The target was the PH domain of Src kinase-associated phosphoprotein 1 from Takifugu rubripes.

Target sequence: NVLKQGYLEKKRKDHSFFGSEWQKRWCVLNNLVFYYFGSDKDKQQKGSFYISDYSVQLVTNLRKDSRKTSCFEFFAPGRRPFQFTAGSPQEAKEWVDQIKIVLR

Starting antibody Fv, numbered sequentially along each chain: VH: QVQLVQSGAEVKKPGSSVKVSCKASGYTFTKSAISWVRQAPGQGLEYLGIIRPKDGYTNYNEKFKGRVTITADKSTSTAYMELSSLRSEDTAVYYCARGEQDKDGYPLGFTVWGQGTMVTVSS VL: DVVMTQSPLSLPVTLGQPASISCRSSQSVVTEEGETLLYWFQQRPGQSPRRLIYKASNRDSGVPDRFSGSGSGTDFTLKISRVEAEDVGVYYCMQVAYIEATFGQGTKLEIK

Backbone model:
């Protein structure tokens, strides 16, 4: 059951040869699984994770540009974080709120 | 047709600088990175650095940081590589190369190479 | 720094026979999403390098099907099923999985 979907920028974990730290991804929250795809037309995911393994929060320390207030992350001790930039601060809040609802 | 055309051969004295140009055509200059790679006579390929013309982002091989400067002029679709404090071991052919990404943001490598510019450093 | 080690560095081959070039990286060149950022270039005598294989196994357009790339993680191979005279040159592997690109030392292919 898809609870929320949309394009986000996902902060890459691998090194960026061309200097781009953020990759456009079509993101889908389906029940407790957060999926990300290269585009909304791609049939195969690029990756996924269980949101139940994480907490979620808005963050302001991932970028230095005007989008610094549009970021959120999934985090947990000892686990790699998943970090995203939304199209606006309001969109970031909507993602975080929806995820928190699901985690309750 | 995508092309990278470089400036002509140069002969330089030790301690001086050289600036090689790389003019791009056949694609939107700001959509790709330009990398610089050199090759000393009889030797292999050595990465120098890269520029993203859209926003001026650069990254340099640490071996050359402090001596190499890479720039781009969007109005002329031309990238430049300047190497300062030249030594005889800097004698090499210098190439520019187009760095493209696929739709997912992953490198396709150096898809087009310039013809090379011979730089000879001798006293 | 990621070190790319090619073997052999010199490869004399009889016309029509297969050739195989190994490239090993000191660290994985596979991203978290499974993209393998390993590339092969051919440099014919007197020419600029030319991309031959991208992402370990994909032939560039115009590259004959006698060339193939394979491997995973840290160990990669370029094969030529039947060497032809125009294949003479130096072959380089390259990774761009890290902030700096690095090349192997090159493998000089010659007809014996």
């Amino acid at each position: 059951n898809v609870l929320k979907q949309g394009y986000l920028e996902k902060k890459r974990k691998d090194h960026s040869f061309f200097g781009s730290e953020w990759q456009k991804r079509w993101c889908v929250l389906n029940n407790l699984v957060f999926y990300y795809f290269g585009s909304d037309k791609d049939k195969q995911q690029k990756g996924s994770f269980y949101i139940s393994d994480y907490s979620v929060q808005l963050v302001t320390n991932l970028r230095k540009d005007s989008r610094k207030t549009s970021c959120f992350e999934f985090f947990a001790p000892g686990r790699r974080p998943f970090q995203f930039t939304a199209g606006s601060p309001q969109e970031a809040k909507e993602w975080v709120d929806q995820i928190k609802i699901v985690l309750r | 047709q995508v092309q990278l055309v470089q400036s002509g051969a140069e002969v330089k004295k030790p301690g001086s600088s050289v600036k090689v140009s790389c003019k791009a055509s056949g694609y939107t200059f700001t959509k790709s990175a330009i990398s610089w790679v050199r090759q000393a006579p009889g030797q292999g390929l050595e990465y120098l650095g890269i520029i993203r013309p859209k926003d001026g982002y650069t990254n340099y091989n640490e071996k050359f940081k402090g001596r190499v400067t890479i720039t781009a002029d969007k109005s002329t679709s031309t990238a430049y590589m300047e190497l300062s404090s030249l030594r005889s071991e800097d004698t090499a052919v210098y190439y520019c190369a187009r760095g493209e990404q696929d739709k997912d943001g992953y490198p396709l490598g150096f898809t087009v190479w310039g013809q090379g510019t011979m730089v000879t450093v001798s006293s | 720094d990621v070190v790319m080690t090619q073997s052999p560095l010199s490869l004399p081959v009889t016309l029509g026979q297969p050739a195989s070039i190994s490239c090993r990286s000191s660290q994985s060149v596979v991203t978290e999403e499974g993209e393998t950022l390993l590339y092969w270039f051919q440099q014919r005598p007197g020419q600029s390098p030319r991309r031959l294989i991208y992402k370990a196994s994909n032939r560039d357009s115009g590259v004959p099907d006698r060339f193939s790339g394979s491997g995973s993680g840290t160990d990669f191979t370029l094969k030529i099923s039947r060497v032809e005279a125009e294949d003479v040159g130096v072959y380089y592997c390259m990774q761009v999985a890290y902030i700096e690109a690095t090349f192997g030392q090159g493998t000089k292919l010659e007809i014996k």

All structures and binding outcomes described here were predicted computationally rather than measured.

## Round 1

Heavy-chain Pro53Thr + Gly99Tyr + Gln101Leu was combined with light-chain Glu32Asp. Pro53 had no steady contact, Gly99 grazed target Phe18, and Gln101 packed against it. Glu32 formed salt bridges with target Lys10 and Arg80 and touched Lys13. The binder bearing these replacements was predicted to engage the target far less tightly than the starting baseline. No reliable pose emerged, and no single replacement could be blamed.

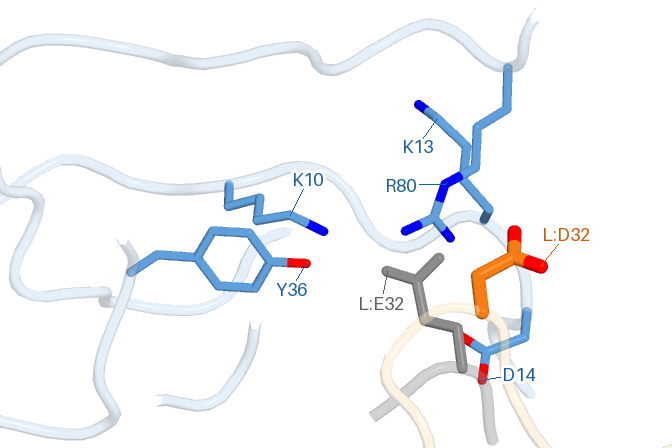
Light-chain Glu32Asp (old side chain gray, new orange) with target Lys10, Lys13 and Arg80 (blue). In every panel, a dashed line is a polar contact in that particular model; the text goes by what most predictions agree on, which may be fewer bonds.

## Round 2

Heavy-chain Asn59Pro replaced a residue lacking steady target contact. Following this replacement, the modelled complex was less stable. Pro59 brushed target Phe17 and heavy-chain Phe110 gained contact with target Phe18, neither of which explained the decline.

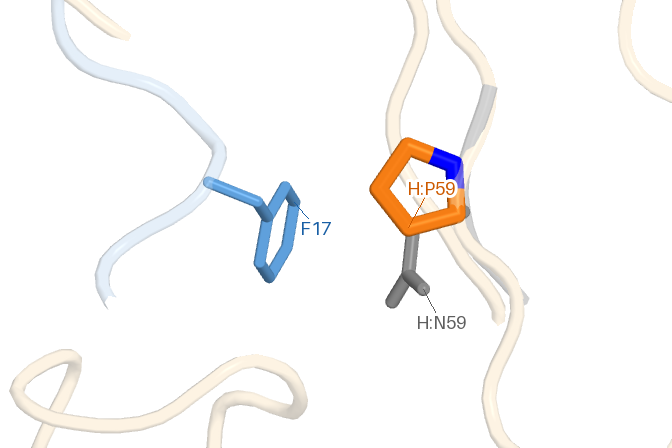
Heavy-chain Asn59Pro with target Phe17.

## Round 3

Light-chain Val96Thr altered a residue resting against target Phe17. For this variant, predicted binding improved, and it became the baseline. Thr96 kept the contact, and heavy-chain Pro107 also reached target Phe17. Threonine's similar shape probably preserved packing, but its hydroxyl had no evident role.

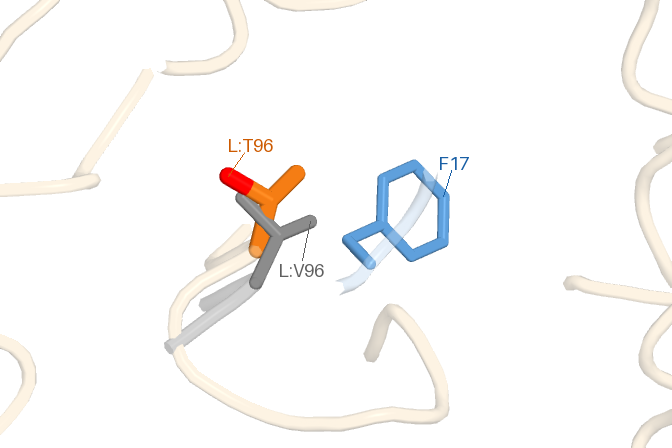
Light-chain Val96Thr with target Phe17.

## Round 4

Heavy-chain Tyr57Lys replaced a tyrosine with no steady contact in this baseline. The binder bearing it was predicted to engage the target more tightly and was carried forward. Lys57 formed a salt bridge with target Glu21, the likely source of the gain. The pose also shifted: heavy-chain Tyr47 moved from target Phe17 to Phe18, heavy-chain Arg52 and Asn59 met Phe17, and heavy-chain Ala33 and Gln101 left Phe18.

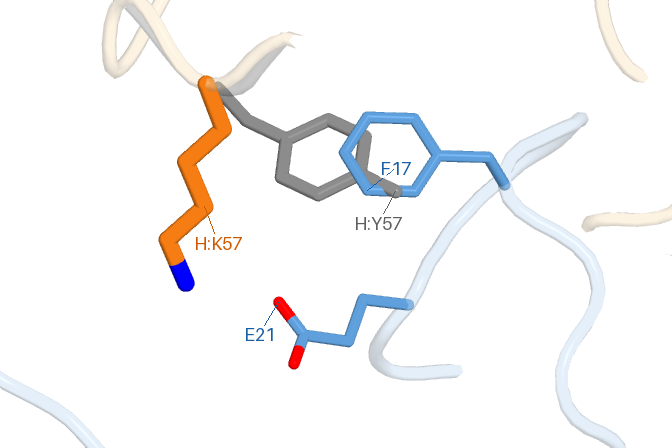
Heavy-chain Tyr57Lys with target Phe17 and Glu21.

## Round 5

Light-chain Ala101Tyr enlarged a side chain lying against target Phe18. Following this replacement, the complex was predicted to be much less stable. No dependable pose was obtained; the ring probably did not fit where a methyl group had.

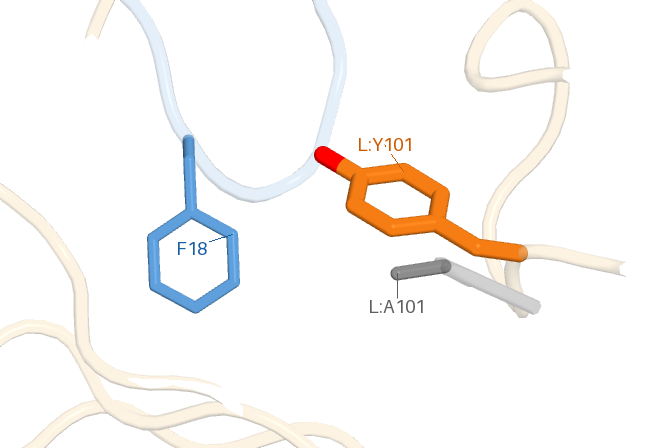
Light-chain Ala101Tyr with target Phe18.

## Round 6

Light-chain Ala101Phe changed the same contact with target Phe18. For this variant, predicted binding deteriorated sharply. Phe101 still touched Phe18, but the pose shifted. Despite some new contacts, heavy-chain Lys57 lost its salt bridge to target Glu21, and heavy-chain Asp104 its backbone hydrogen bond to target Arg25. Both aromatic replacements thus pointed to crowding.

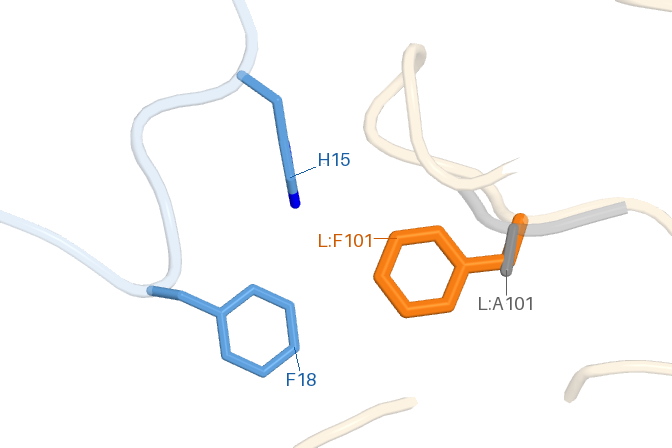
Light-chain Ala101Phe with target His15 and Phe18.

## Round 7

Heavy-chain Asp104Gln replaced an aspartate that paired with target Lys46, lay near Asp42, and hydrogen-bonded through its backbone to Gln23 and Arg25. The binder bearing it was predicted to engage the target far less tightly than the baseline. Gln104 kept the backbone bonds, added a hydrogen bond to target Arg25, and touched Gly38 and Lys46. These contacts apparently could not offset the lost salt bridge.

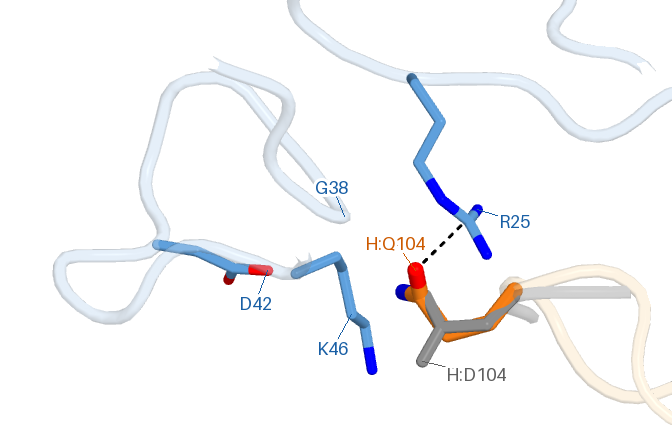
Heavy-chain Asp104Gln with target Arg25, Gly38, Asp42 and Lys46.

## Round 8

Heavy-chain Asn59Pro + Gln101Met accompanied light-chain Glu32Asp + Tyr98Ser. Asn59 had contacted target Phe17, and Glu32 target Lys13. Gln101 had grazed target Gly19 and Ser20, and Tyr98 target His15 through Phe18. Following these replacements, the modelled complex was more stable, and all four entered the baseline.

Pro59 and Ser98 kept their predecessors' contacts, while Met101 packed against target Gly19. Asp32, although near target Asp14, formed a salt bridge with target Lys10, as did light-chain Glu33. The added charge pairing may have helped, but no contribution was isolated. Asn59Pro, unfavorable alone earlier, now sat in a different pose and sequence.

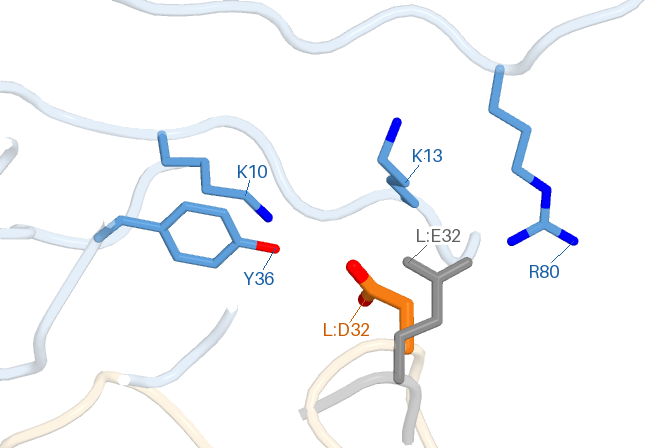
Light-chain Glu32Asp with target Lys10 and Lys13.

## Round 9

Heavy-chain Asp104Ser + Tyr106Gly accompanied light-chain Thr96Val + Ile99Tyr. Asp104 had paired with target Lys46, Tyr106 lay against target Arg12 and Gln23, Thr96 contacted target Ser16 and Phe18, and Ile99 skimmed that loop. For this variant, predicted binding deteriorated greatly. Ser104 hydrogen-bonded to the backbone of target Lys24 and Gly38, while contacts at Val96 and Tyr99 changed little. Losing the tyrosine packing and the salt bridges of Asp104 and light-chain Asp32 plausibly contributed.

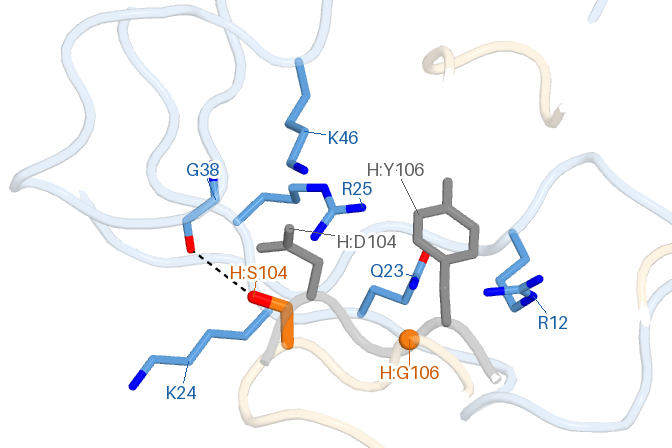
Heavy-chain Asp104Ser + Tyr106Gly with target Arg12, Gln23, Lys24, Gly38 and Lys46.

## Round 10

Heavy-chain Phe110Lys replaced a ring packed against target Phe18. The binder bearing it was predicted to engage the target much less tightly than the baseline. It could not be placed reliably, perhaps because burying a charge in this nonpolar site was costly.

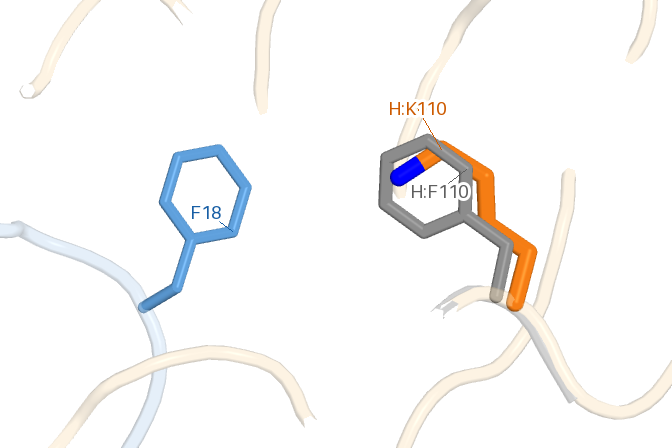
Heavy-chain Phe110Lys with target Phe18, overlaid on the baseline pose.

## Round 11

Light-chain Asp32Trp replaced an aspartate that paired with target Lys10 and touched Lys13. Following this replacement, the complex was predicted to be far less stable. No convincing pose resulted; a bulky neutral ring presumably suited this basic patch poorly.

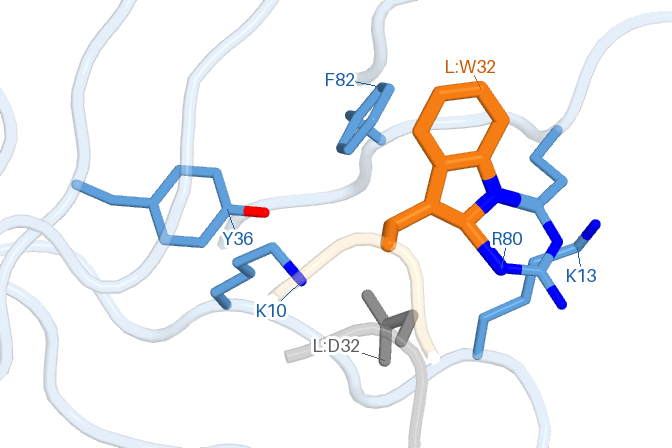
Light-chain Asp32Trp with target Lys10, Lys13 and Arg80.

## Round 12

Heavy-chain Pro59Asn + Gly109Pro was combined with light-chain Thr96Val + Ser98Tyr. Pro59 had touched target Phe17, Gly109 lacked steady contact, Thr96 met target Ser16 and Phe18, and Ser98 grazed that loop. For this variant, predicted binding deteriorated. Pro109 brushed target Phe18 and the other contacts scarcely changed, leaving the decline unexplained.

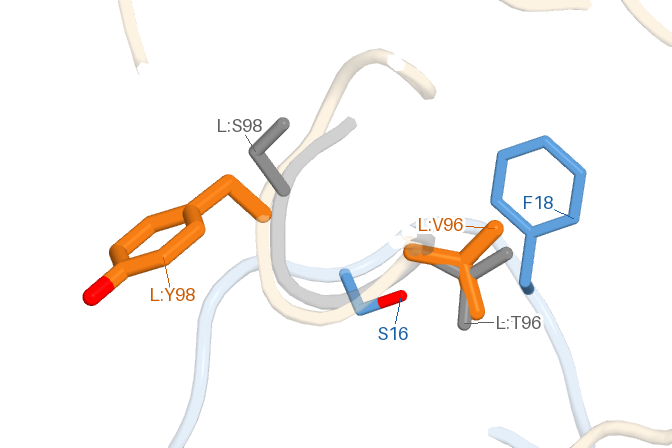
Light-chain Thr96Val + Ser98Tyr with target Ser16 and Phe18.

## Round 13

Heavy-chain Lys57Leu replaced the lysine that lay against target Phe17 and paired with Glu21. The binder bearing it was predicted to engage the target far less tightly than the baseline. Leu57 only skimmed target Phe18 and Gly19, suggesting, as did the comparison with tyrosine, that lysine's reach and charge mattered.

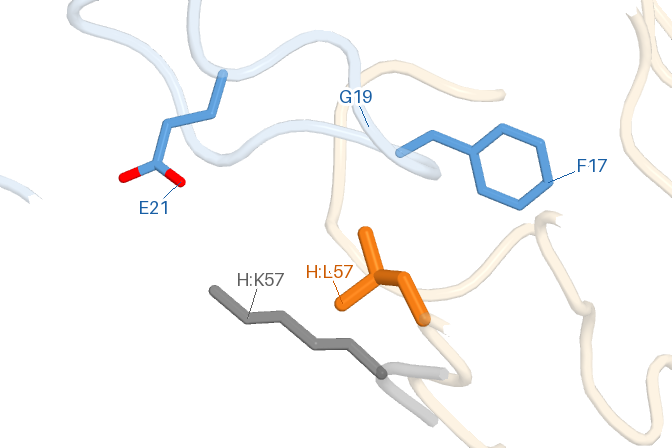
Heavy-chain Lys57Leu with target Phe17, Gly19 and Glu21.

## Round 14

Heavy-chain Pro107Asn altered a residue packed against target Phe18 and Gly19. Following this replacement, the modelled complex was less stable. Asn107 retained only the Phe18 contact, although light-chain Ile99 gained a backbone hydrogen bond with target His15. Proline's compact ring probably fitted better and stiffened the binder's loop.

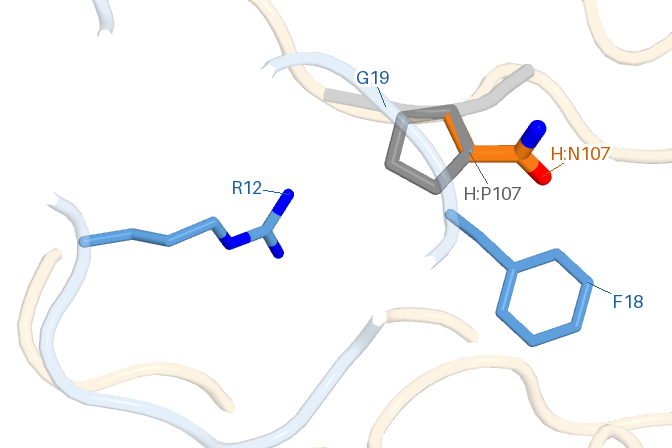
Heavy-chain Pro107Asn with target Arg12, Phe18 and Gly19.

## Round 15

Heavy-chain Met101Glu changed a side chain resting on target Gly19. For this variant, predicted binding persisted essentially unchanged, and the baseline kept methionine. Glu101 touched target Gly19 and Ser20 and hydrogen-bonded to the latter's backbone and side chain. The cost of stripping water from the carboxylate may have cancelled that benefit.

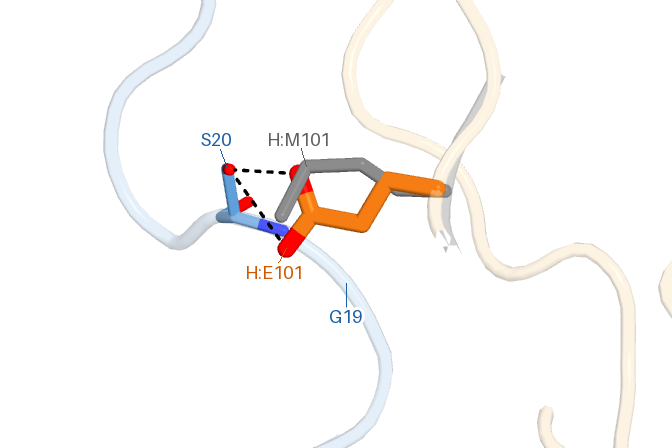
Heavy-chain Met101Glu with target Gly19 and Ser20.

## Round 16

Heavy-chain Pro107Leu again replaced the proline against target Phe18 and Gly19. The binder bearing it was predicted to engage the target much less tightly than the baseline. No reliable pose was found. Hydrophobicity alone apparently could not substitute for proline's shape and rigidity.

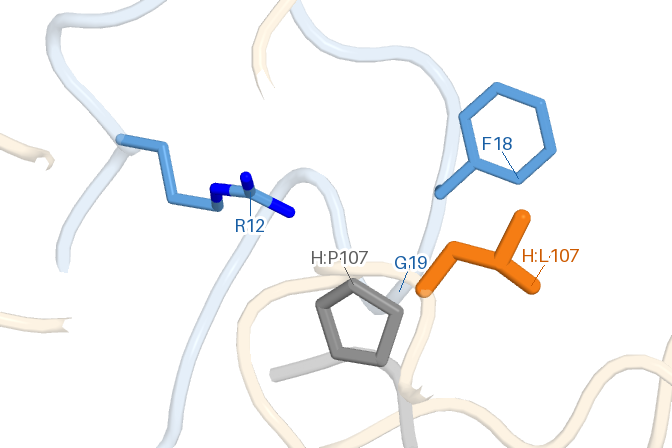
Heavy-chain Pro107Leu with target Arg12, Phe18 and Gly19, overlaid on the baseline pose.

## Round 17

Heavy-chain Pro59Val + Asp104Lys + Tyr106Phe + Phe110Pro replaced residues whose target partners included Phe17, Lys46, Arg12 and Phe18, respectively. Following these replacements, the complex was predicted to be far less stable, with no dependable pose. Charge reversal beside target Lys46 and loss of the aromatic ring against Phe18 were plausible but inseparable causes.

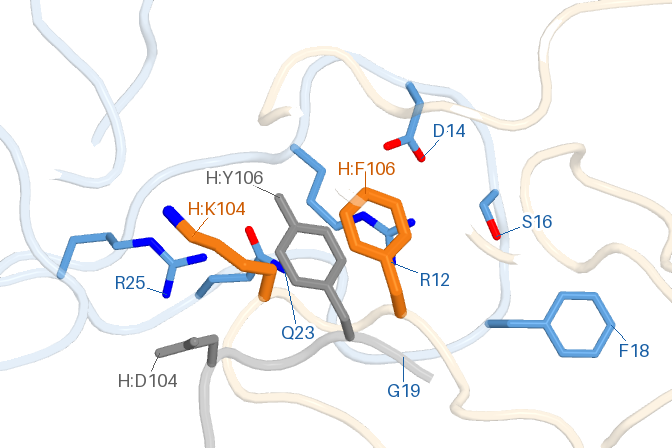
Heavy-chain Asp104Lys + Tyr106Phe with target Arg12, Gln23 and Arg25, overlaid on the baseline pose.

## Final design and target preferences

The best design was that of round 8, carrying heavy-chain Tyr57Lys + Asn59Pro + Gln101Met and light-chain Glu32Asp + Val96Thr + Tyr98Ser. It was predicted to bind far better than the start, with a confidently modelled interface.

Final sequence: VH: QVQLVQSGAEVKKPGSSVKVSCKASGYTFTKSAISWVRQAPGQGLEYLGIIRPKDGKTPYNEKFKGRVTITADKSTSTAYMELSSLRSEDTAVYYCARGEMDKDGYPLGFTVWGQGTMVTVSS VL: DVVMTQSPLSLPVTLGQPASISCRSSQSVVTDEGETLLYWFQQRPGQSPRRLIYKASNRDSGVPDRFSGSGSGTDFTLKISRVEAEDVGVYYCMQTASIEATFGQGTKLEIK

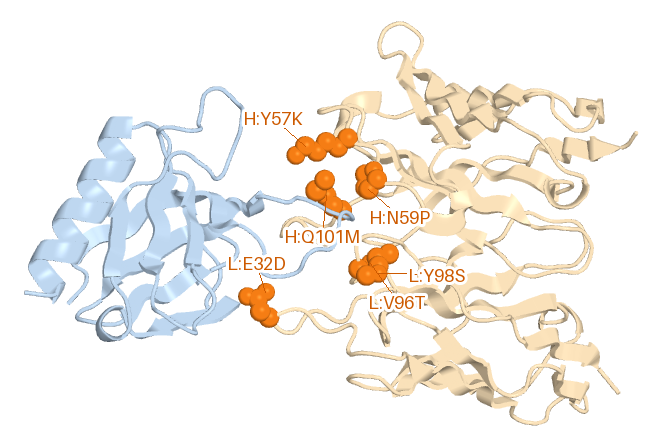
The final complex, with the target pale blue, the binder pale orange and side chains differing from the start as orange spheres.

The predictions favored a close fit around the target's Phe17 and Phe18 loop. Heavy-chain Ile50, Arg52, Lys57 and Pro59 met Phe17, while heavy-chain Tyr47, Ile50, Pro107 and Phe110 and light-chain Thr96 and Ala101 surrounded Phe18. Proline was preferred at heavy-chain 107, an aromatic ring at heavy-chain 110, threonine at light-chain 96 and a small side chain at light-chain 101. Heavy-chain 101 accepted methionine or glutamate.

Around this core, the predictions favored complementary charges: heavy-chain Lys57 opposite target Glu21, heavy-chain Asp104 opposite target Lys46, and an acidic light-chain residue 32 opposite target Lys10. Heavy-chain Lys103 and light-chain Glu33 and Glu35 added salt bridges but were never varied. The predictions disfavored added bulk or charge in the pocket around target Phe18, and the exchange of salt bridges for neutral contacts, even where new hydrogen bonds formed.